# Nanobody design against a Vagococcus YozE SAM-like domain

Target, a YozE SAM-like domain-containing protein from Vagococcus (possibly a single domain of it): MRSFYDYILSQRQARIDTARSRLCEAIAQDSQFPKHDSSYHRISSYLEDYGDYVETMDVFDLLWEDYLIATKQTDSKY

Starting nanobody (VHH): QVQLQESGGGSVQAGGSLTLSCAASGYPSSSYAMGWFRQAPGKENEGVAAISSKGRRTTYADSVKGRFTISRDNAKDTVYLRMNSLKPEDTAIYYCASLRHSSLRLGGVLYWGQGTQVTVSS

This is the structural model for those sequences.
């Protein structure tokens, strides 16, 4: 199963300046990001405590939902 | 059994101060964001303040910013809301909540506390 971090790497759009694209790029450049973790809880907690680049967690939630859709996990919401 | 128990509510005069406490048990509360919500008579429930699991990120409603401070002591599984410069419009039932992350959205609430009344008189 594709990890959230690997999904984020596939979603980088350097030419697009949106809250979504900025978060994807920031996560991709975060060397301490938990790259192999699949837990929404642990990833969201990491971003809240160490992700100074996160403007709002709403953008993360939208990205997470997109990840679940792309990996066909829509029944395991959050 | 998840339990969130608020304490510290009561009646104060406008301009006064109160500190609410919320003791969490029955789950690994130090791994979760926590927050305070309130419901005034005839109004919808609203987020007041939230704090991340390790306490590094806090979020406040605009109406309380500068007056209220959320904090936590993970060794005691307790979250606090220090309320200064209280106004009559702060009168509400205040609920402690366990959260998915430190946002003020109701959709992020995992567990609710019992509620404690805060009354601020003119």
């Amino acid at each position: 199963m594709r990890s959230f971090y690997d999904y984020i790497l596939s979603q980088r759009q350097a030419r697009i300046d949106t809250a979504r694209s900025r978060l994807c790029e920031a996560i991709a450049q975060d060397s301490q990001f938990p790259k192999h973790d699949s837990s929404y809880h642990r990833i969201s907690s990491y971003l809240e405590d160490y992700g100074d680049y996160v403007e709002t967690m709403d953008v993360f939630d939208l990205l997470w939902e997109d990840y679940l859709i792309a990996t066909k996990q829509t029944d395991s919401k959050y | 059994q998840v339990q969130l128990q608020e304490s510290g509510g009561g009646s104060v005069q406008a301009g006064g101060s109160l500190t609410l406490s919320c003791a969490a048990s029955g789950y690994p509360s130090s791994s979760y964001a926590m927050g305070w919500f309130r419901q005034a008579p005839g109004k919808e429930n609203e987020g007041v303040a939230a704090i991340s699991s390790k306490g590094r990120r806090t979020t406040y409603a605009d109406s309380v910013k500068g007056r209220f401070t959320i904090s936590r002591d993970n060794a005691k599984d307790t979250v606090y809301l220090r309320m200064n410069s209280l106004k009559p419009e702060d009168t509400a039932i205040y609920y402690c909540a366990s959260l998915r992350h430190s946002s003020l959205r109701l959709g992020g609430v995992l567990y609710w506390g019992q509620g404690t009344q805060v009354t601020v008189s003119s």

The site is mostly helical and rich in acidic side chains. In the starting design, the binder's CDR1 lies against target H41, CDR2 gathers around target E48, D49 and Y50, and CDR3 reaches target Y40, E48, M57, D58, D61 and Y78. Residues are numbered sequentially along each chain, without an antibody numbering scheme.

All structures and binding effects here are model predictions, and experiments could show something different. Each candidate is made from the current lead, initially the starting design, and compared with it.

## The CDR1 edge and the CDR3 arginines

Following S31->D, the complex shows greatly improved predicted binding. Binder S31 in CDR1 makes a backbone hydrogen bond to target H41, whereas the aspartate only brushes target H41, R42 and S45. In CDR2, binder S53 gains a hydrogen bond to target S45, and the backbones of binder S53 and G55 bond to target D49. Binder H101 comes away from target E48. The benefit may come from placing a negative charge near target R42 and from the closer CDR2 fit. This candidate becomes the current lead.

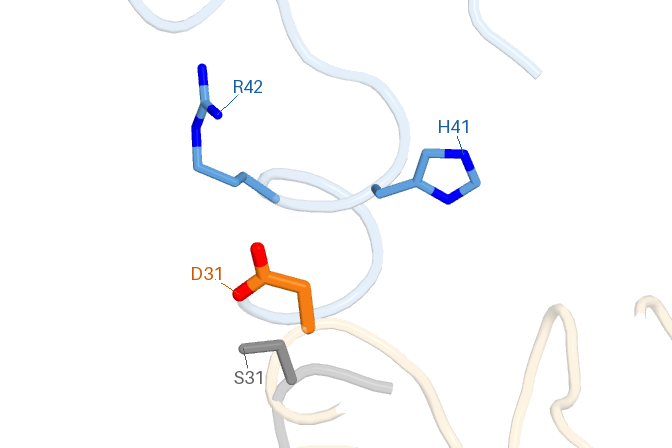
S31->D beside target H41 and R42, with the old side chain in gray, the new one in orange and target residues in blue. These views use one predicted model apiece and draw its polar contacts as dashes; the text counts only contacts that most of the models share.

With R100->Y/R105->G, predicted binding to the target is sharply reduced. In the lead's CDR3, R100 rests against target Y40 and R105 forms a salt bridge with target D58. The candidate cannot be placed reliably, so its contacts are unknown. Removing two positive charges from a loop facing an acidic surface could be costly, as could the flexibility of glycine, but neither mutation can be blamed alone. Both are dropped.

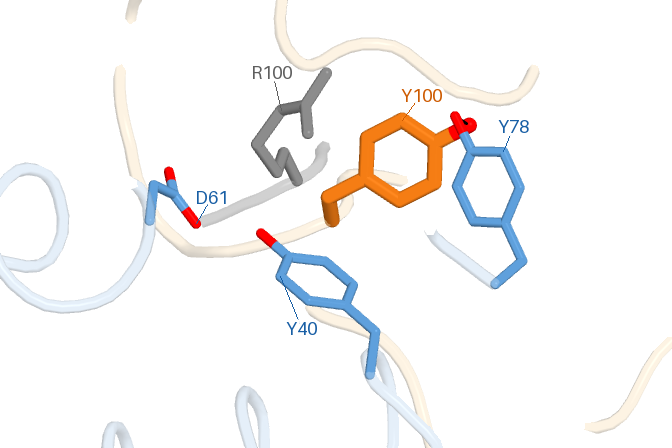
R100->Y with target Y40, D61 and Y78.

Benchmarked against the current lead, the D31->T candidate ranks far lower for predicted binding. Threonine still grazes target H41 and S45 but no longer target R42. Binder R57 loses a salt bridge with target D52, and binder H101 loses its hydrogen bond to target S44 and its contact with target D61. Both neutral hydroxyl residues fare worse than aspartate here, which suggests that the charge matters. D31 stays.

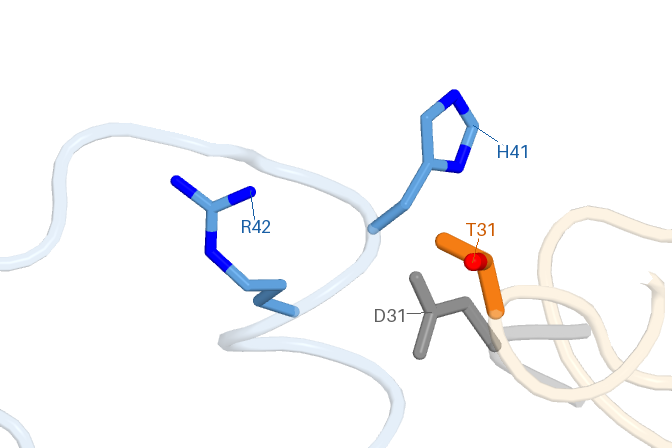
D31->T near target H41 and R42.

## Around target E48 and the CDR3 loop

Per the model, A33->P/S52->T probably boosts affinity. Binder position 33 in CDR1 makes only glancing contact with target E48 as either residue. In CDR2, T52 keeps the serine's hydrogen bond to target D49 and also nestles against target E48. Hydrogen bonds from binder S53 to target D49 and from binder S102 to target E48 are lost. The extra methyl group may improve the fit and proline may stiffen CDR1, but their contributions cannot be separated. Both are carried into the new lead.

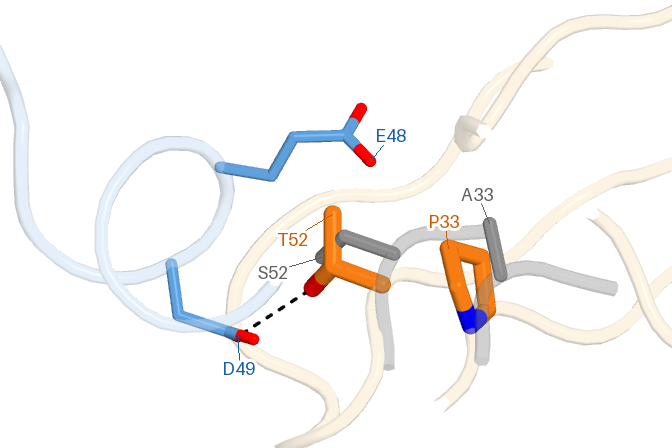
S52->T and A33->P beside target E48 and D49.

After L106->R, the modelled complex shows essentially unchanged binding. Neither side chain at this CDR3 position stays in contact with the target, although binder R100 loses its contact with target Y78. Extra positive charge appears to offer little when it has no partner, even near an acidic site. L106 is retained.

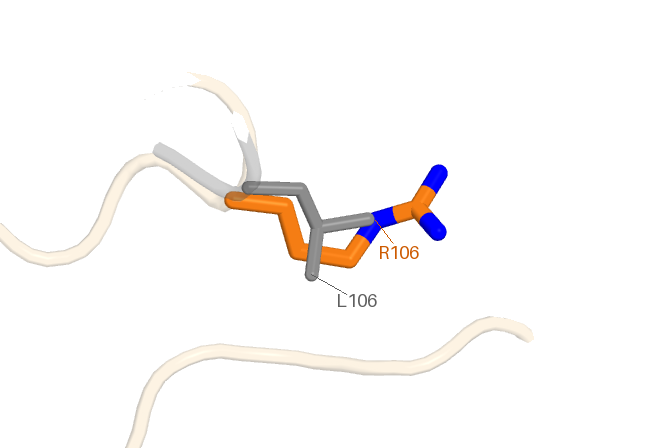
L106->R, with no target residue close enough to be drawn.

Following H101->L, predicted binding is reduced. Binder H101 in CDR3 hydrogen-bonds to target Y40, S44 and D61 and lies against target M57 and D61. Leucine instead leans on target Y40, D61 and E65, and the pose shifts. Binder T52 trades its bond to target D49 for one to E48 and meets target M57. Binder D31 leaves target R42 for a backbone bond to H41, and binder S53 lets go of target S45. The histidine's polar ring probably helps fix the nanobody's position, which a hydrocarbon side chain cannot do in the same way. H101 stays.

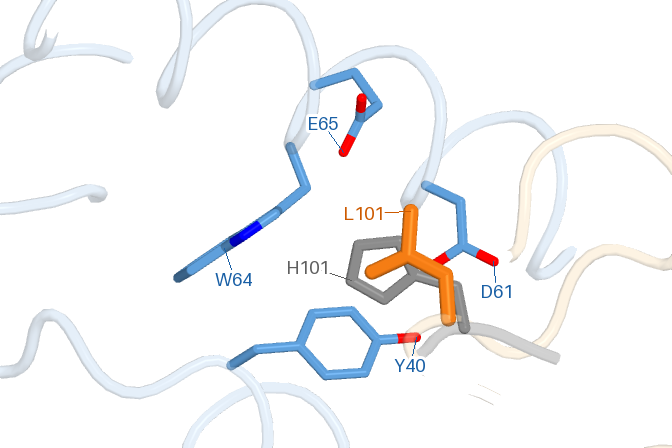
H101->L with target Y40, D61, W64 and E65, showing the old binder laid onto the new pose.

Against the current lead, the T52->V candidate ranks much lower for predicted binding. Valine has nearly the shape of threonine and touches target E48 and D49, but it lacks the hydroxyl that bonds to D49. Binder S53 picks up a bond to target D49, while binder R56 loses a backbone bond to it and binder R100 parts from target Y78. The likely cost is a methyl group pressed against a carboxylate that needs a hydrogen-bond donor. T52 is kept.

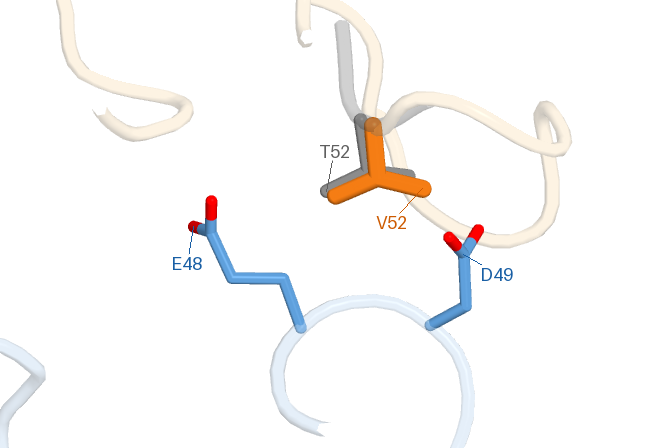
T52->V next to target E48 and D49.

The model suggests that S102->F greatly lowers affinity. The backbone of this CDR3 residue bonds to target E48 in both designs, and the phenylalanine adds side-chain contact with E48. Binder G55, however, loses its backbone bond to target D49. A large nonpolar ring may crowd the glutamate and disturb the neighbouring CDR2 fit, so added contact need not help. The mutation is dropped.

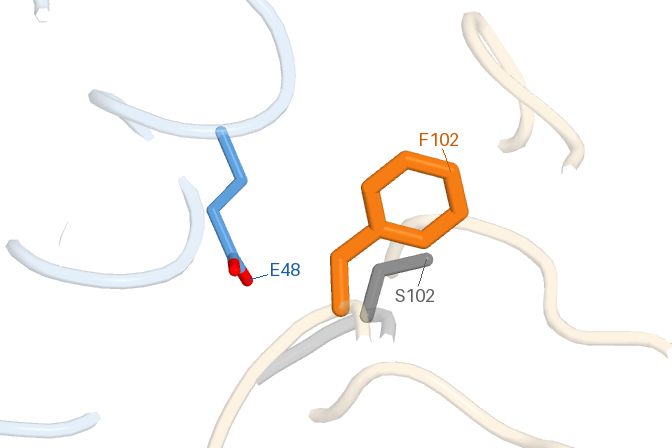
S102->F at target E48.

With R105->L, the complex shows about the same predicted binding. The salt bridge from binder R105 to target D58 disappears, and leucine finds no lasting partner. That bridge seems dispensable, perhaps because water competes for the charges. This hints that the earlier R100->Y/R105->G result involved more than losing the bridge, though it does not distinguish the tyrosine from the glycine. The lead keeps R105.

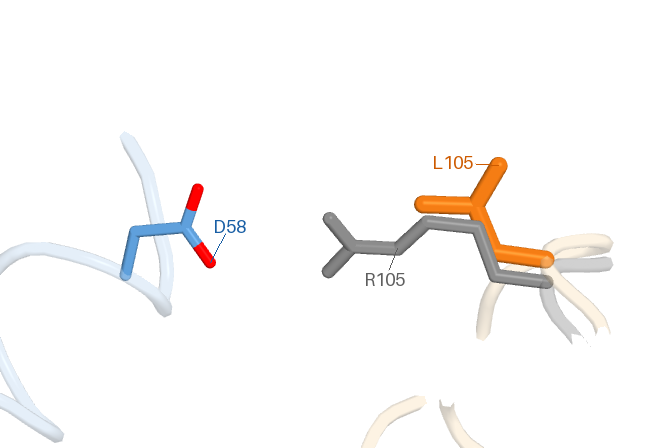
R105->L near target D58.

## CDR2 and the neighbouring CDR1

Following S53->N, binding is predicted to be greatly reduced. Binder S53 sits against target S45 and hydrogen-bonds to it, while its backbone bonds to target D49. With asparagine, the model finds no dependable arrangement of the complex. The amide can also form hydrogen bonds, so its greater size or different geometry is a plausible cause. S53 remains.

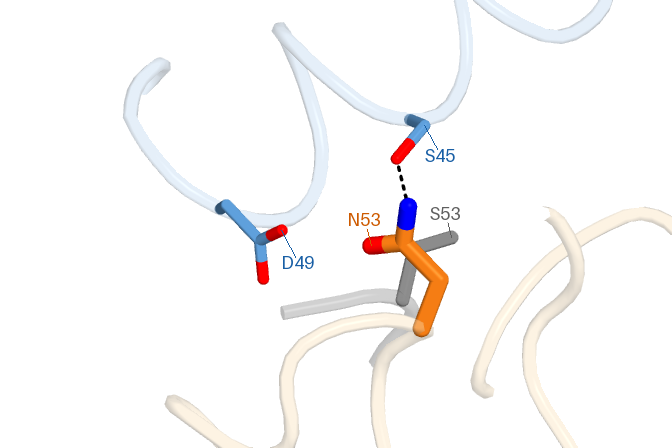
S53->N with target S45 and D49.

Compared with the current lead, the T52->S/G108->S candidate ranks lower for predicted binding. Serine at binder position 52 keeps the hydrogen bond to target D49 but gives up the contact with target E48. Binder position 108 in CDR3 has no persistent target contact before or after. The result fits a useful role for the threonine methyl, although an effect of S108 on its loop cannot be excluded. Neither mutation is kept.

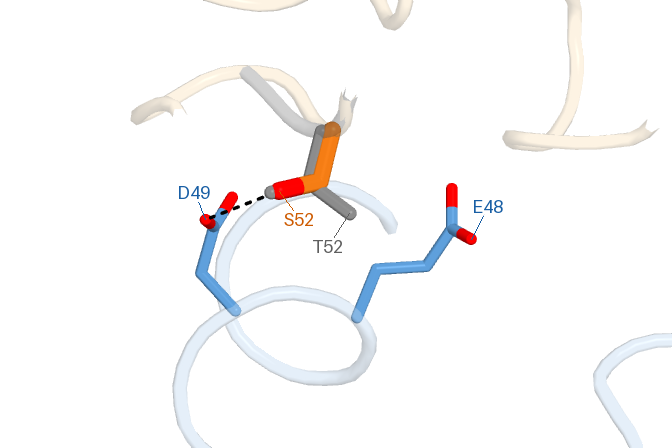
T52->S beside target E48 and D49.

According to the model, R56->T probably leaves affinity about the same. Binder R56 in CDR2 lies along target D49 and Y50, with hydrogen bonds to D49 that involve the backbone of each partner. Threonine preserves those and adds another to D49, but does not reach Y50. The exchange may simply balance out, and the arginine's charge seems unnecessary. The lead retains R56.

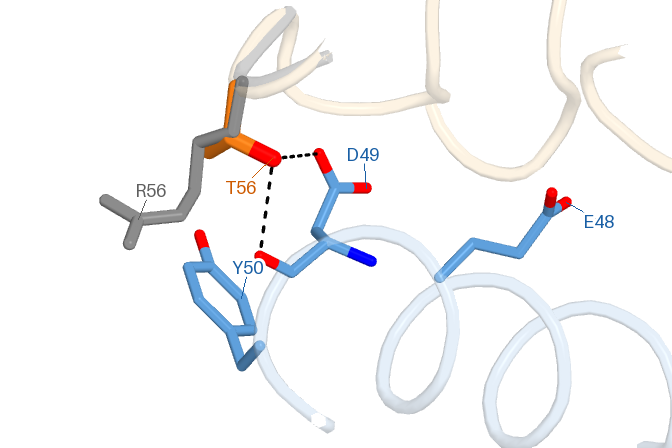
R56->T with target E48, D49 and Y50.

After S30->F, the modelled complex shows impaired binding. Binder S30 in CDR1 just grazes target S45, and phenylalanine makes no consistent contact. Binder D31 loses touch with target R42, as does binder R100 with target Y78. The ring may unsettle CDR1 while contributing nothing of its own. S30 stays.

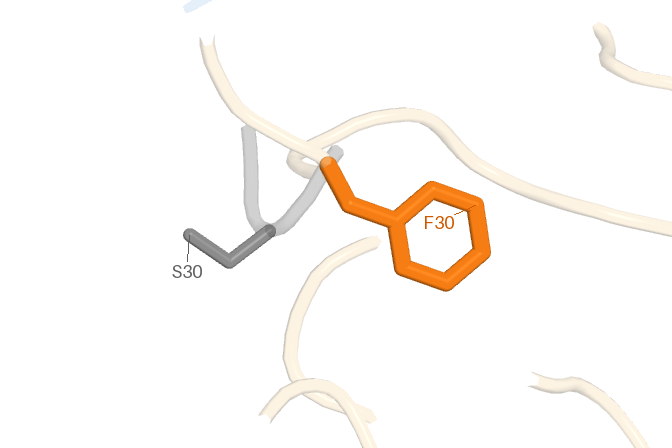
S30->F, with no target residue near enough to be shown.

With S53->K, predicted binding is sharply reduced. Lysine replaces the binder serine that engages target S45 and D49, and the resulting pose is too uncertain to interpret. A positive charge might seem suited to target D49, but together with the asparagine result this points to a tight space that needs a small residue. The lead is unchanged.

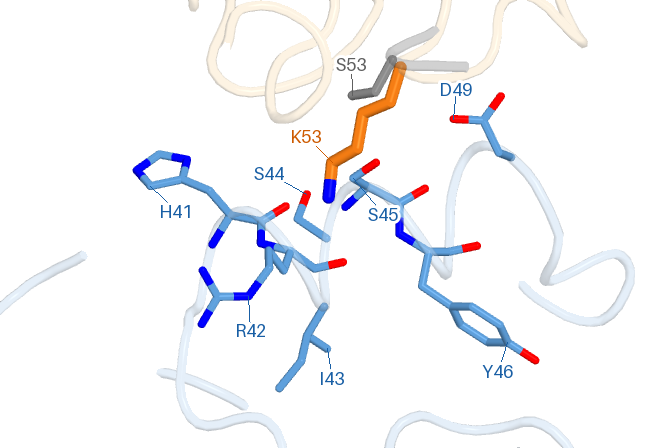
S53->K laid onto the earlier design's pose, with target H41, R42, I43, S44, S45, Y46 and D49.

## CDR3 near target D58 and E48

Benchmarked against the current lead, the G108->F candidate ranks higher for predicted binding. Binder G108 has no stable target contact, and phenylalanine only skims target D58. Binder R100, however, gains a salt bridge with target D61. The effect is probably indirect, with the bulky residue supporting a CDR3 shape that brings the arginine to the acid. This candidate becomes the current lead.

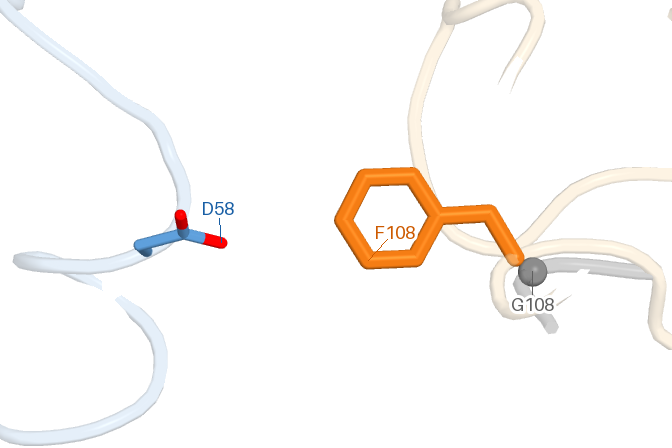
G108->F near target D58.

Per the model, S102->E probably lowers affinity by a large margin. The backbone bond from binder position 102 to target E48 survives, but the new carboxylate sits close to that of E48, and binder S53 loses its snug contact with target S45. Charge repulsion is a likely contributor. Since phenylalanine also fares badly here, size may matter too. S102 is kept.

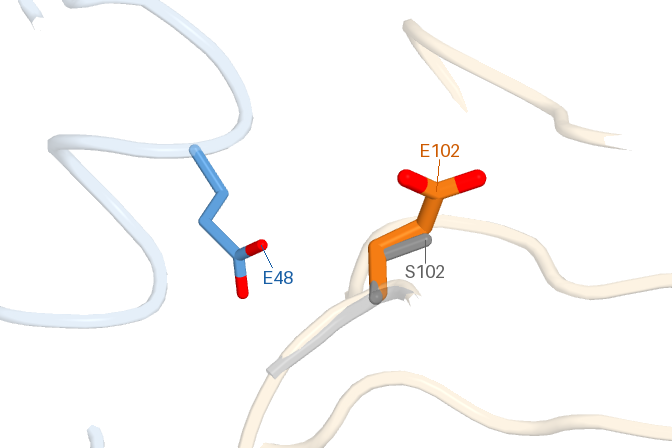
S102->E beside target E48.

## The resulting interface

The best design overall carries S31->D/A33->P/S52->T/G108->F. It is predicted to bind far better than the starting nanobody, and its interface is modelled with confidence.

Final sequence: QVQLQESGGGSVQAGGSLTLSCAASGYPSSDYPMGWFRQAPGKENEGVAAITSKGRRTTYADSVKGRFTISRDNAKDTVYLRMNSLKPEDTAIYYCASLRHSSLRLGFVLYWGQGTQVTVSS

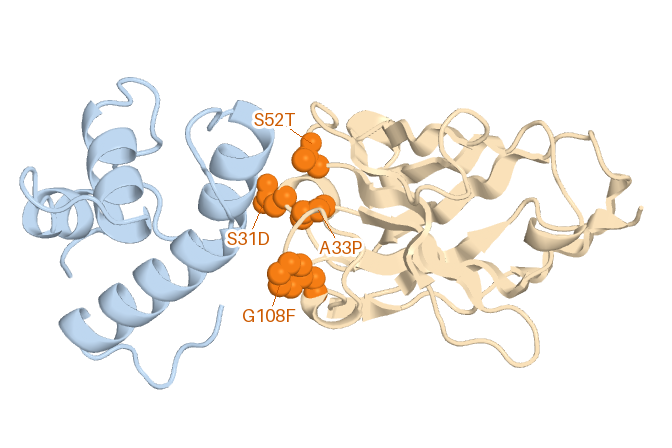
The whole final complex, with the target in pale blue, the binder in pale orange and side chains that differ from the start as orange spheres.

## What this target wants from a binder

The predictions favor a CDR2 fitted closely around target D49, with backbone hydrogen bonds from binder residues 53 to 56. Binder position 52 needs a hydroxyl for target D49, preferably on threonine, which also contacts target E48 and was introduced together with P33. Position 53 suits a small serine against target S45. In CDR1, aspartate is favored at position 31 near target R42, with binder Y32 resting on target H41.

In CDR3, the predictions favor the polar ring of H101 among target Y40, S44 and D61, and a small neutral residue at position 102 beside target E48. Phenylalanine at position 108 appears to help binder R100 pair with target D61, and that arginine also lies against target Y40 and Y78. Binder positions 56, 105 and 106 each tolerate the single substitution tried.

The changes to avoid, by these predictions, are larger side chains at binder positions 53 and 102, negative charge next to target E48, nonpolar replacements at 52 or 101, loss of the acid at 31, phenylalanine at 30, and replacing both CDR3 arginines with tyrosine and glycine. Although the site is acidic, well-placed hydrogen-bond donors and a close fit appear to count for more than added positive charge.